# Recognition of a bacterial acyl carrier protein by a minibinder

The binder covers a surface of bacterial acyl carrier protein that runs from a helix bearing exposed leucines and acidic side chains, across a loop of mixed charge, to a hydrophobic patch among further helices. All structures and binding effects described here are computed predictions, not experimental findings.

Target sequence: MTRDEIFEKVREAFVDALGVEEDDVTADAKVFDDLGAESLDLLEIVYLLENAFRIKIPRDGIKDASKEGIDPSEYEVDGVLTEKALQKLREVMPEVPESEVEHGLTTNDIPRLFRVETFVNLVVRLLEDKVVEVDEGH

Starting binder, 87 residues: SPFSEEAIEAMEERMDRFFISLFLSSMVFGNEEDGKVETWEELGDFIADSFIKDVEADPESTPEDVEIAKVLAARLKERLAERIARH

Computed backbone of the complex, before any changes:
Amino acid sequence: MTRDEIFEKVREAFVDALGVEEDDVTADAKVFDDLGAESLDLLEIVYLLENAFRIKIPRDGIKDASKEGIDPSEYEVDGVLTEKALQKLREVMPEVPESEVEHGLTTNDIPRLFRVETFVNLVVRLLEDKVVEVDEGH
Amino acid sequence: SPFSEEAIEAMEERMDRFFISLFLSSMVFGNEEDGKVETWEELGDFIADSFIKDVEADPESTPEDVEIAKVLAARLKERLAERIARH
Repeated sequence: MTRDEIFEKVREAFVDALGVEEDDVTADAKVFDDLGAESLDLLEIVYLLENAFRIKIPRDGIKDASKEGIDPSEYEVDGVLTEKALQKLREVMPEVPESEVEHGLTTNDIPRLFRVETFVNLVVRLLEDKVVEVDEGH
Repeated sequence: SPFSEEAIEAMEERMDRFFISLFLSSMVFGNEEDGKVETWEELGDFIADSFIKDVEADPESTPEDVEIAKVLAARLKERLAERIARH
């Protein structure tokens, strides 16, 4: 499956969930700021992408901080992202301009970084991992 | 129950920020416990429970804040189920 084919399916998911026009769904369109997505729209889009590509998008890192013993200060201190978190953002979200991933970025800023291309890159990465892993009922 | 409109709106905003932060953090940062949430119903339950616990753990939370959080979390689960069911 080519990147262009992946993009078209991602666009279809955004149109289906949000009711926006196909021409509005460009690679650089910001999911929340440009396309008007809300929290539940995001979950619906993820559901549609998992079905379309037969992938599992990571959501299992969601934790109750009071129970899990994970050290959230590894990634944020008082809402401000650590250098480790910024490095991870640059790795996972290479489509985001470096000027938007700088010191002082907060957890409340993360949603505005998400573009349609963010999901395209996520799907590409997950399909590559699926090829490495034999997950089809071997 | 006679909760103020301001208290409900504040808790809705808090829940949206909590949900967005939690979900997007999972997509970006990930952790080694991937695979614990298998269905969309389980995801809804997990988010709802996690939000209620976050409100309960907050020393500034009142008993009314906790009750509002429970009502809103239940509504979130219902709305998620409805959005998924249309597909």

The binder engages this surface mainly through helices 1 and 4. Each trial makes one substitution in the reference, the best design so far, which is initially the starting binder.

## The edges of the interface

If R79A is introduced into the binder, predicted binding stays about the same. Arg79, in helix 4, rests against target Leu40, which alanine only grazes. The long side chain appears dispensable, and the reference stands.

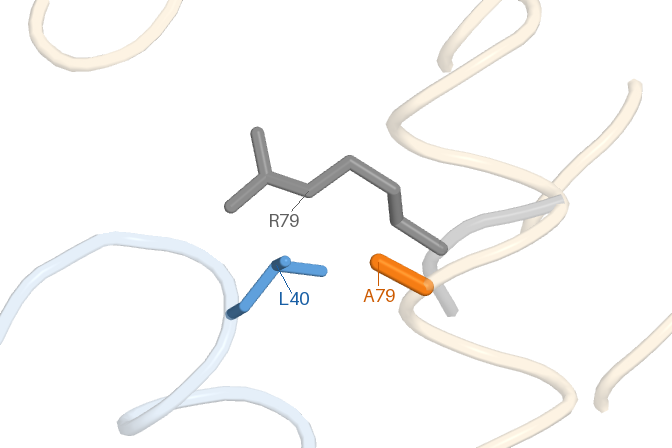
R79A beside target Leu40, with the old side chain in gray, the new one in orange and the target in blue. These views use one predicted model apiece and draw its polar contacts as dashes; the text goes by what most predictions agree on, which may be fewer bonds.

In the E33N variant, the binder's modelled hold is essentially unchanged. Glu33, in helix 2, lies near the like charge of target Glu68, whereas asparagine has no lasting partner. Any repulsion relieved seems minor, and Glu33 stays.

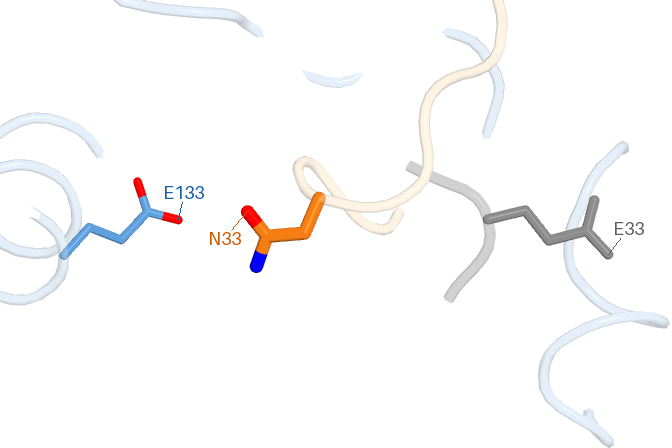
E33N with target Glu133, the old binder laid onto the new pose.

## Helix 1 and the hydrophobic patch

Once F29W is made, the binder is expected to grip about as tightly as the reference. Phe29 lies among target Tyr75, Ala85, Lys88 and Leu89, and the larger tryptophan keeps only Tyr75. The contacts do not explain why this loss is tolerated. Phe29 is retained.

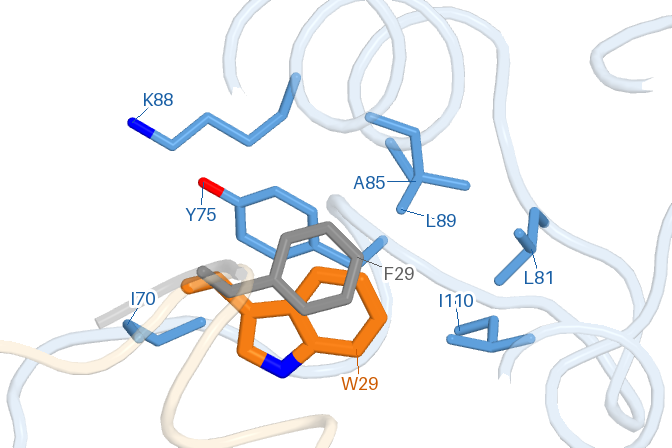
F29W among target residues including Tyr75, Ala85, Lys88 and Leu89.

S25Y on the binder raises predicted binding above the reference. Ser25 has no stable contact, while tyrosine reaches target Ala65 and Thr107, plausibly covering surface that serine cannot. Binder Asp16 also gains a hydrogen bond to the backbone of target Ser39, although binder Ser26 loses its bonds to target Arg59 and Gly61. S25Y is carried forward.

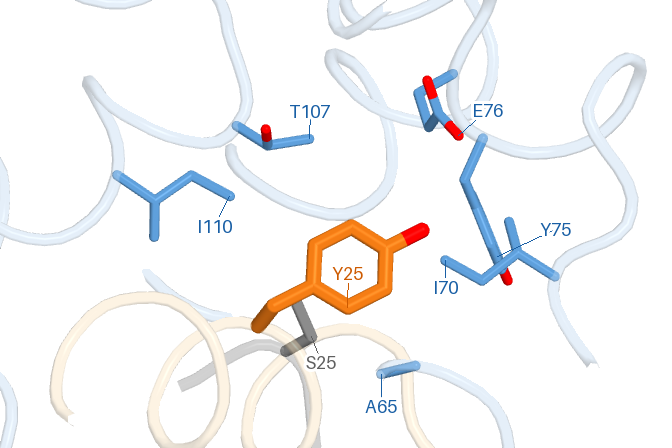
S25Y with target residues including Ala65, Glu76, Thr107 and Ile110.

## Helices 3 and 4

Grafting F46Y onto the reference loosens its predicted grip. Phe46, in helix 3, contacts target Ile62, Lys63 and Ser66, but tyrosine meets target Asp60 instead. The added hydroxyl may make the ring's former seat less favorable, since burying a polar group is costly. Phe46 stays.

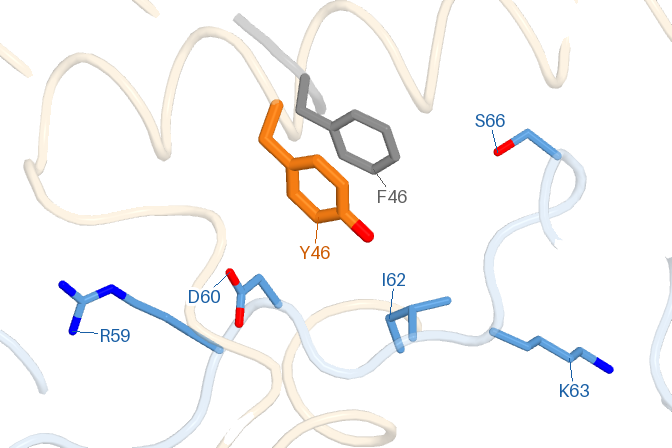
F46Y with target Arg59, Asp60, Ile62, Lys63 and Ser66.

If I47F is introduced, binding is predicted to improve. Ile47, also in helix 3, touches target Ile62, while phenylalanine spans target Ile62 and Leu43. In this background the ring probably fills out the nonpolar cover over that leucine. This variant becomes the reference.

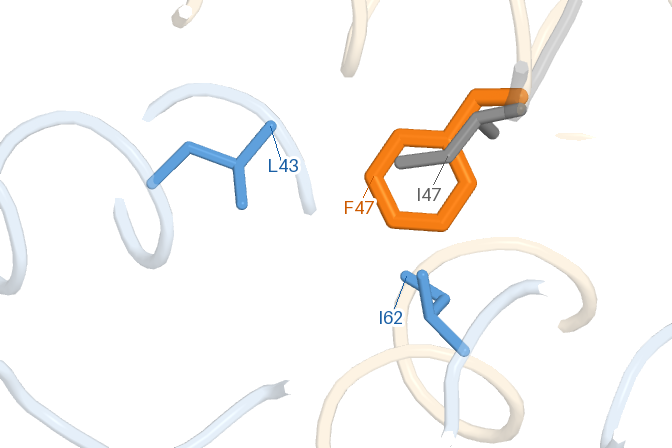
I47F with target Leu43 and Ile62.

In the R79E variant, the computed hold is weaker. Glutamate lies against target Leu40, as arginine does. Since alanine is tolerated here, the likely cause is the new negative charge facing a target helix that already carries Asp41 and Glu44. Arg79 is kept.

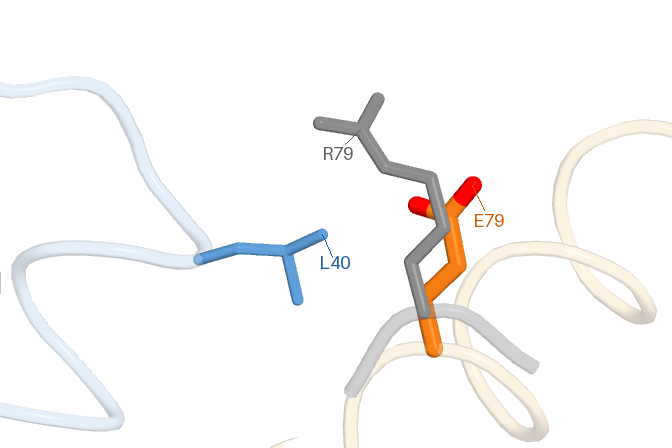
R79E beside target Leu40.

## The ends of the helix 1 binding face

Once D16T is made, the binder is predicted to grip far more loosely than the reference. Asp16 hydrogen-bonds to both the backbone and side chain of target Ser39, which threonine scarcely reaches. Those bonds appear to outweigh the nearby like charge of target Glu38, and Asp16 remains.

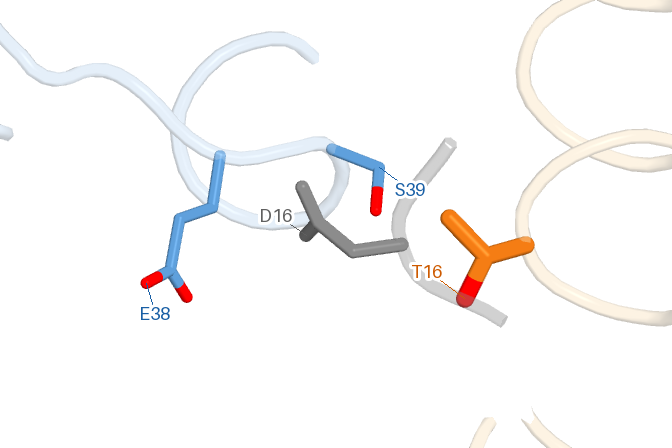
D16T with target Glu38 and Ser39.

G30Q on the binder sends predicted binding far below the reference. Gly30, in the loop after helix 1, just brushes target Gly61, while glutamine settles against target Pro58. Binder Phe46 loses target Ile62, but the contacts hardly account for so large a drop. The turn may need glycine's backbone freedom, and the substitution is dropped.

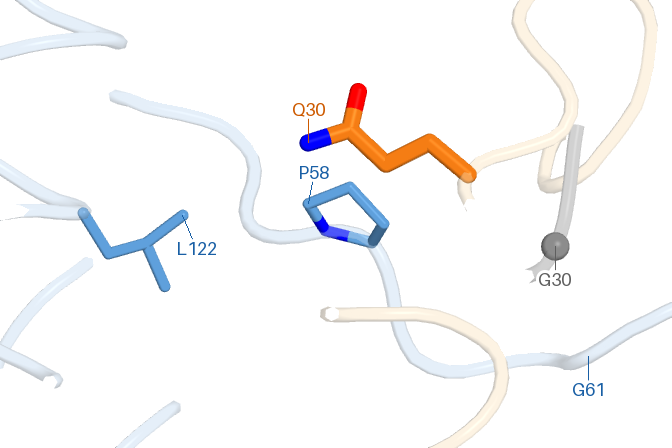
G30Q with target Pro58, Gly61 and Leu122.

Grafting F29Y onto the reference greatly loosens its modelled grip. Tyrosine gains a hydrogen bond to the backbone of target Ala85 but gives up target Leu89 and Ile110, both of which Phe29 now touches. The polar bond seems a poor exchange for that nonpolar fit, and the reference stands.

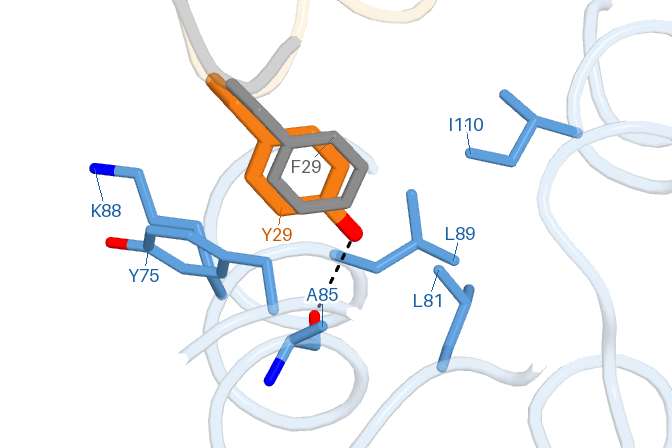
F29Y among target Tyr75, Leu81, Ala85, Lys88, Leu89 and Ile110.

If F29W is introduced into the present reference, predicted binding weakens sharply. Tryptophan keeps target Ala85, Leu89 and Ile110 but loses Tyr75 and Lys88. Farther along helix 1, binder Asp16, Phe19 and Ile20 lose contacts with target Glu38 or Ser39. The same substitution is neutral before S25Y/I47F, so the altered interface may have less freedom to accommodate a bulky ring. Phe29 stays.

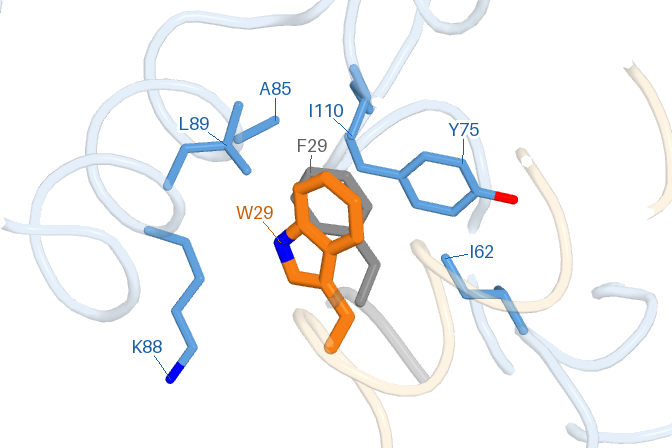
F29W among target Ile62, Tyr75, Ala85, Lys88, Leu89 and Ile110.

## The exposed leucines and the Arg59 loop of the target

In the L76F variant, the predicted hold is stronger. Leu76, in helix 4, meets target Leu40, while phenylalanine covers both Leu40 and Leu43, a helical turn apart. The broader side chain probably buries more of this hydrophobic ridge. L76F joins the reference.

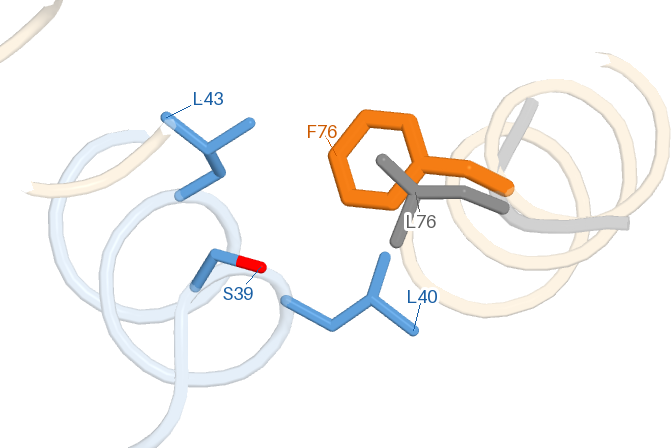
L76F with target Ser39, Leu40 and Leu43.

Once D34M is made, the binder is expected to grip more tightly than the reference. Asp34, in helix 2, has no persistent partner, whereas methionine lies against target Arg59, whose long hydrocarbon stem suits a flexible nonpolar neighbor. Binder Ser26 and Met27 also gain backbone hydrogen bonds with target Gly61, which may contribute. D34M is carried forward.

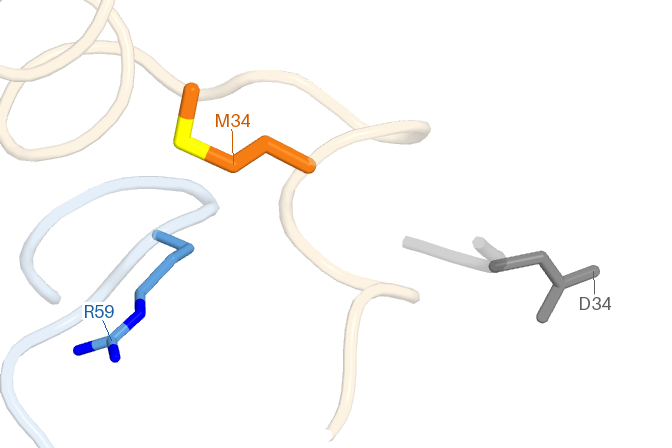
D34M beside target Arg59, the old binder laid onto the new pose.

G35S on the binder leaves predicted binding level with the reference. Serine, in helix 2, sits against target Arg59 and Asp60, which glycine only skims. Binder Asn31 gains a backbone hydrogen bond with target Arg59, but bonds to target Asp60 and Gly61 are lost. These changes may cancel, and Gly35 remains.

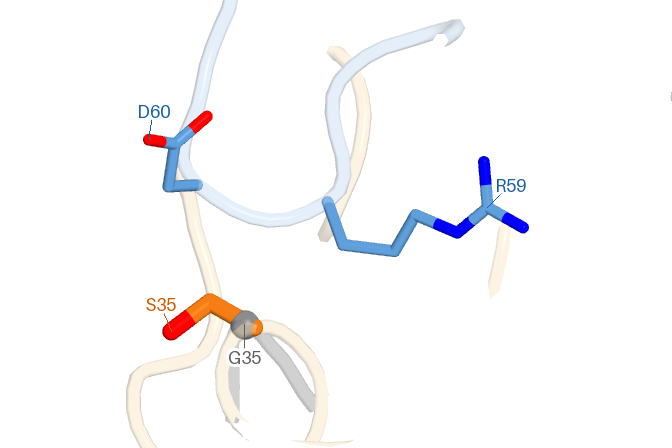
G35S with target Arg59 and Asp60.

Grafting S26R onto the reference loosens its computed grip. This helix 1 position bonds to target Gly61 through its backbone either way, so arginine adds no contact. Meanwhile binder Phe23, Tyr25 and Met27 lose target Arg59, Ile110 and Ile62, respectively, suggesting that the large charged side chain unsettles its neighbors. Ser26 is kept.

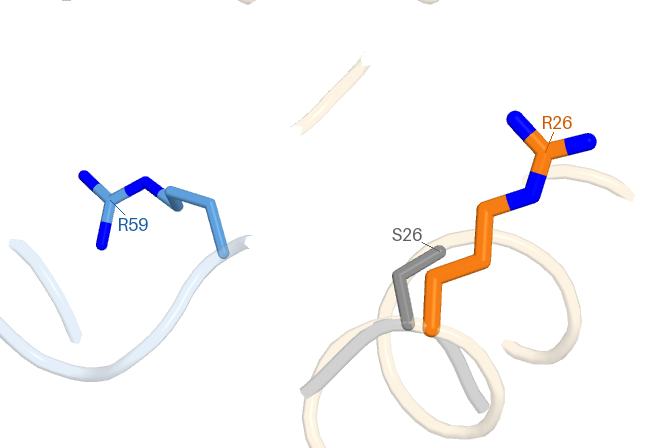
S26R beside target Arg59.

If F47V is introduced, predicted binding stays about the same. Phe47 touches target Leu43, while valine makes no consistent contact. Binder Phe76 now also covers that leucine, which may explain why the ring at position 47 matters less than when it first enters. The reference keeps Phe47.

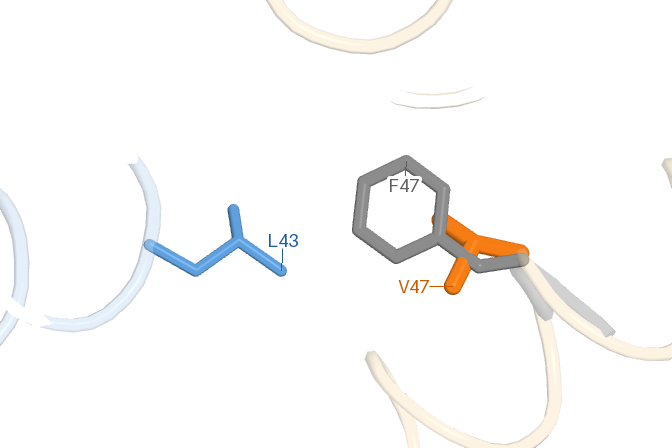
F47V beside target Leu43.

## Position 17 of helix 1

In the R17E variant, the modelled hold is essentially unchanged. Neither arginine nor glutamate engages the target in a lasting way, which probably explains why reversing the charge has so little effect. Arg17 stays.

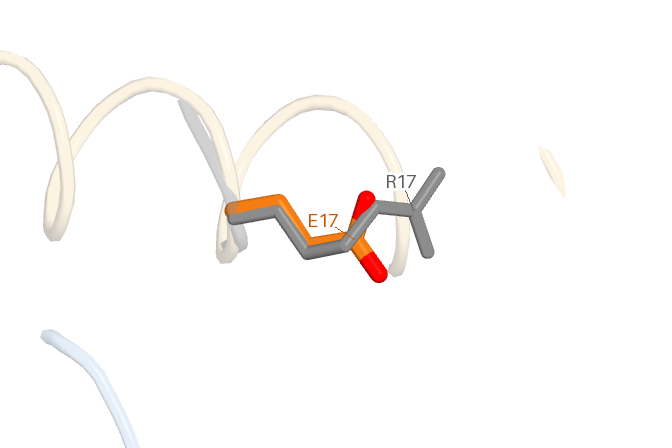
R17E, with no target residue near enough to be drawn.

## The assembled interface

The best design overall carries S25Y/D34M/I47F/L76F. It is predicted to bind far better than the starting binder, and its interface is modelled with confidence.

Final binder: SPFSEEAIEAMEERMDRFFISLFLYSMVFGNEEMGKVETWEELGDFFADSFIKDVEADPESTPEDVEIAKVLAARFKERLAERIARH

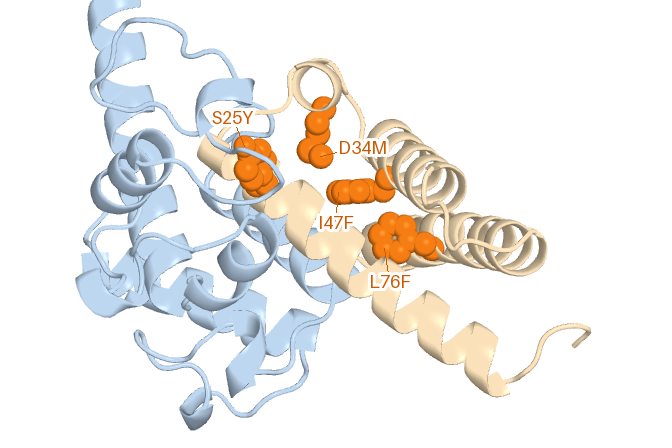
The final complex, with the target in pale blue, the binder in pale orange and the side chains that differ from the start as orange spheres.

The predictions favor a hydrophobic face on binder helix 1, where Ile20, Phe23, Leu24, Met27 and Val28 cover the target around Leu42, Pro111 and Phe114. At one end they favor Asp16, hydrogen-bonded to target Ser39. At the other they favor Tyr25 near target Thr107 and Ile110, and Phe29 in the patch around target Tyr75 and Leu89.

The target's exposed Leu40 and Leu43 suit broad nonpolar cover, supplied by binder Phe76, Leu80 and Trp40, with Phe47 apparently dispensable in the final background. Beside them, binder Arg83 and Arg86 offer positive charge to the acidic patch of target Asp41 and Glu44, although no trial tests these salt bridges. Along the target's Arg59 loop, the models favor backbone hydrogen bonding, a small residue at binder position 26 and methionine at 34.

On the binder, the predictions argue against a negative charge at 79, threonine at 16, long side chains in place of Ser26 or Gly30, a ring hydroxyl at 29 or 46, and tryptophan at 29 once Tyr25 and Phe47 are present.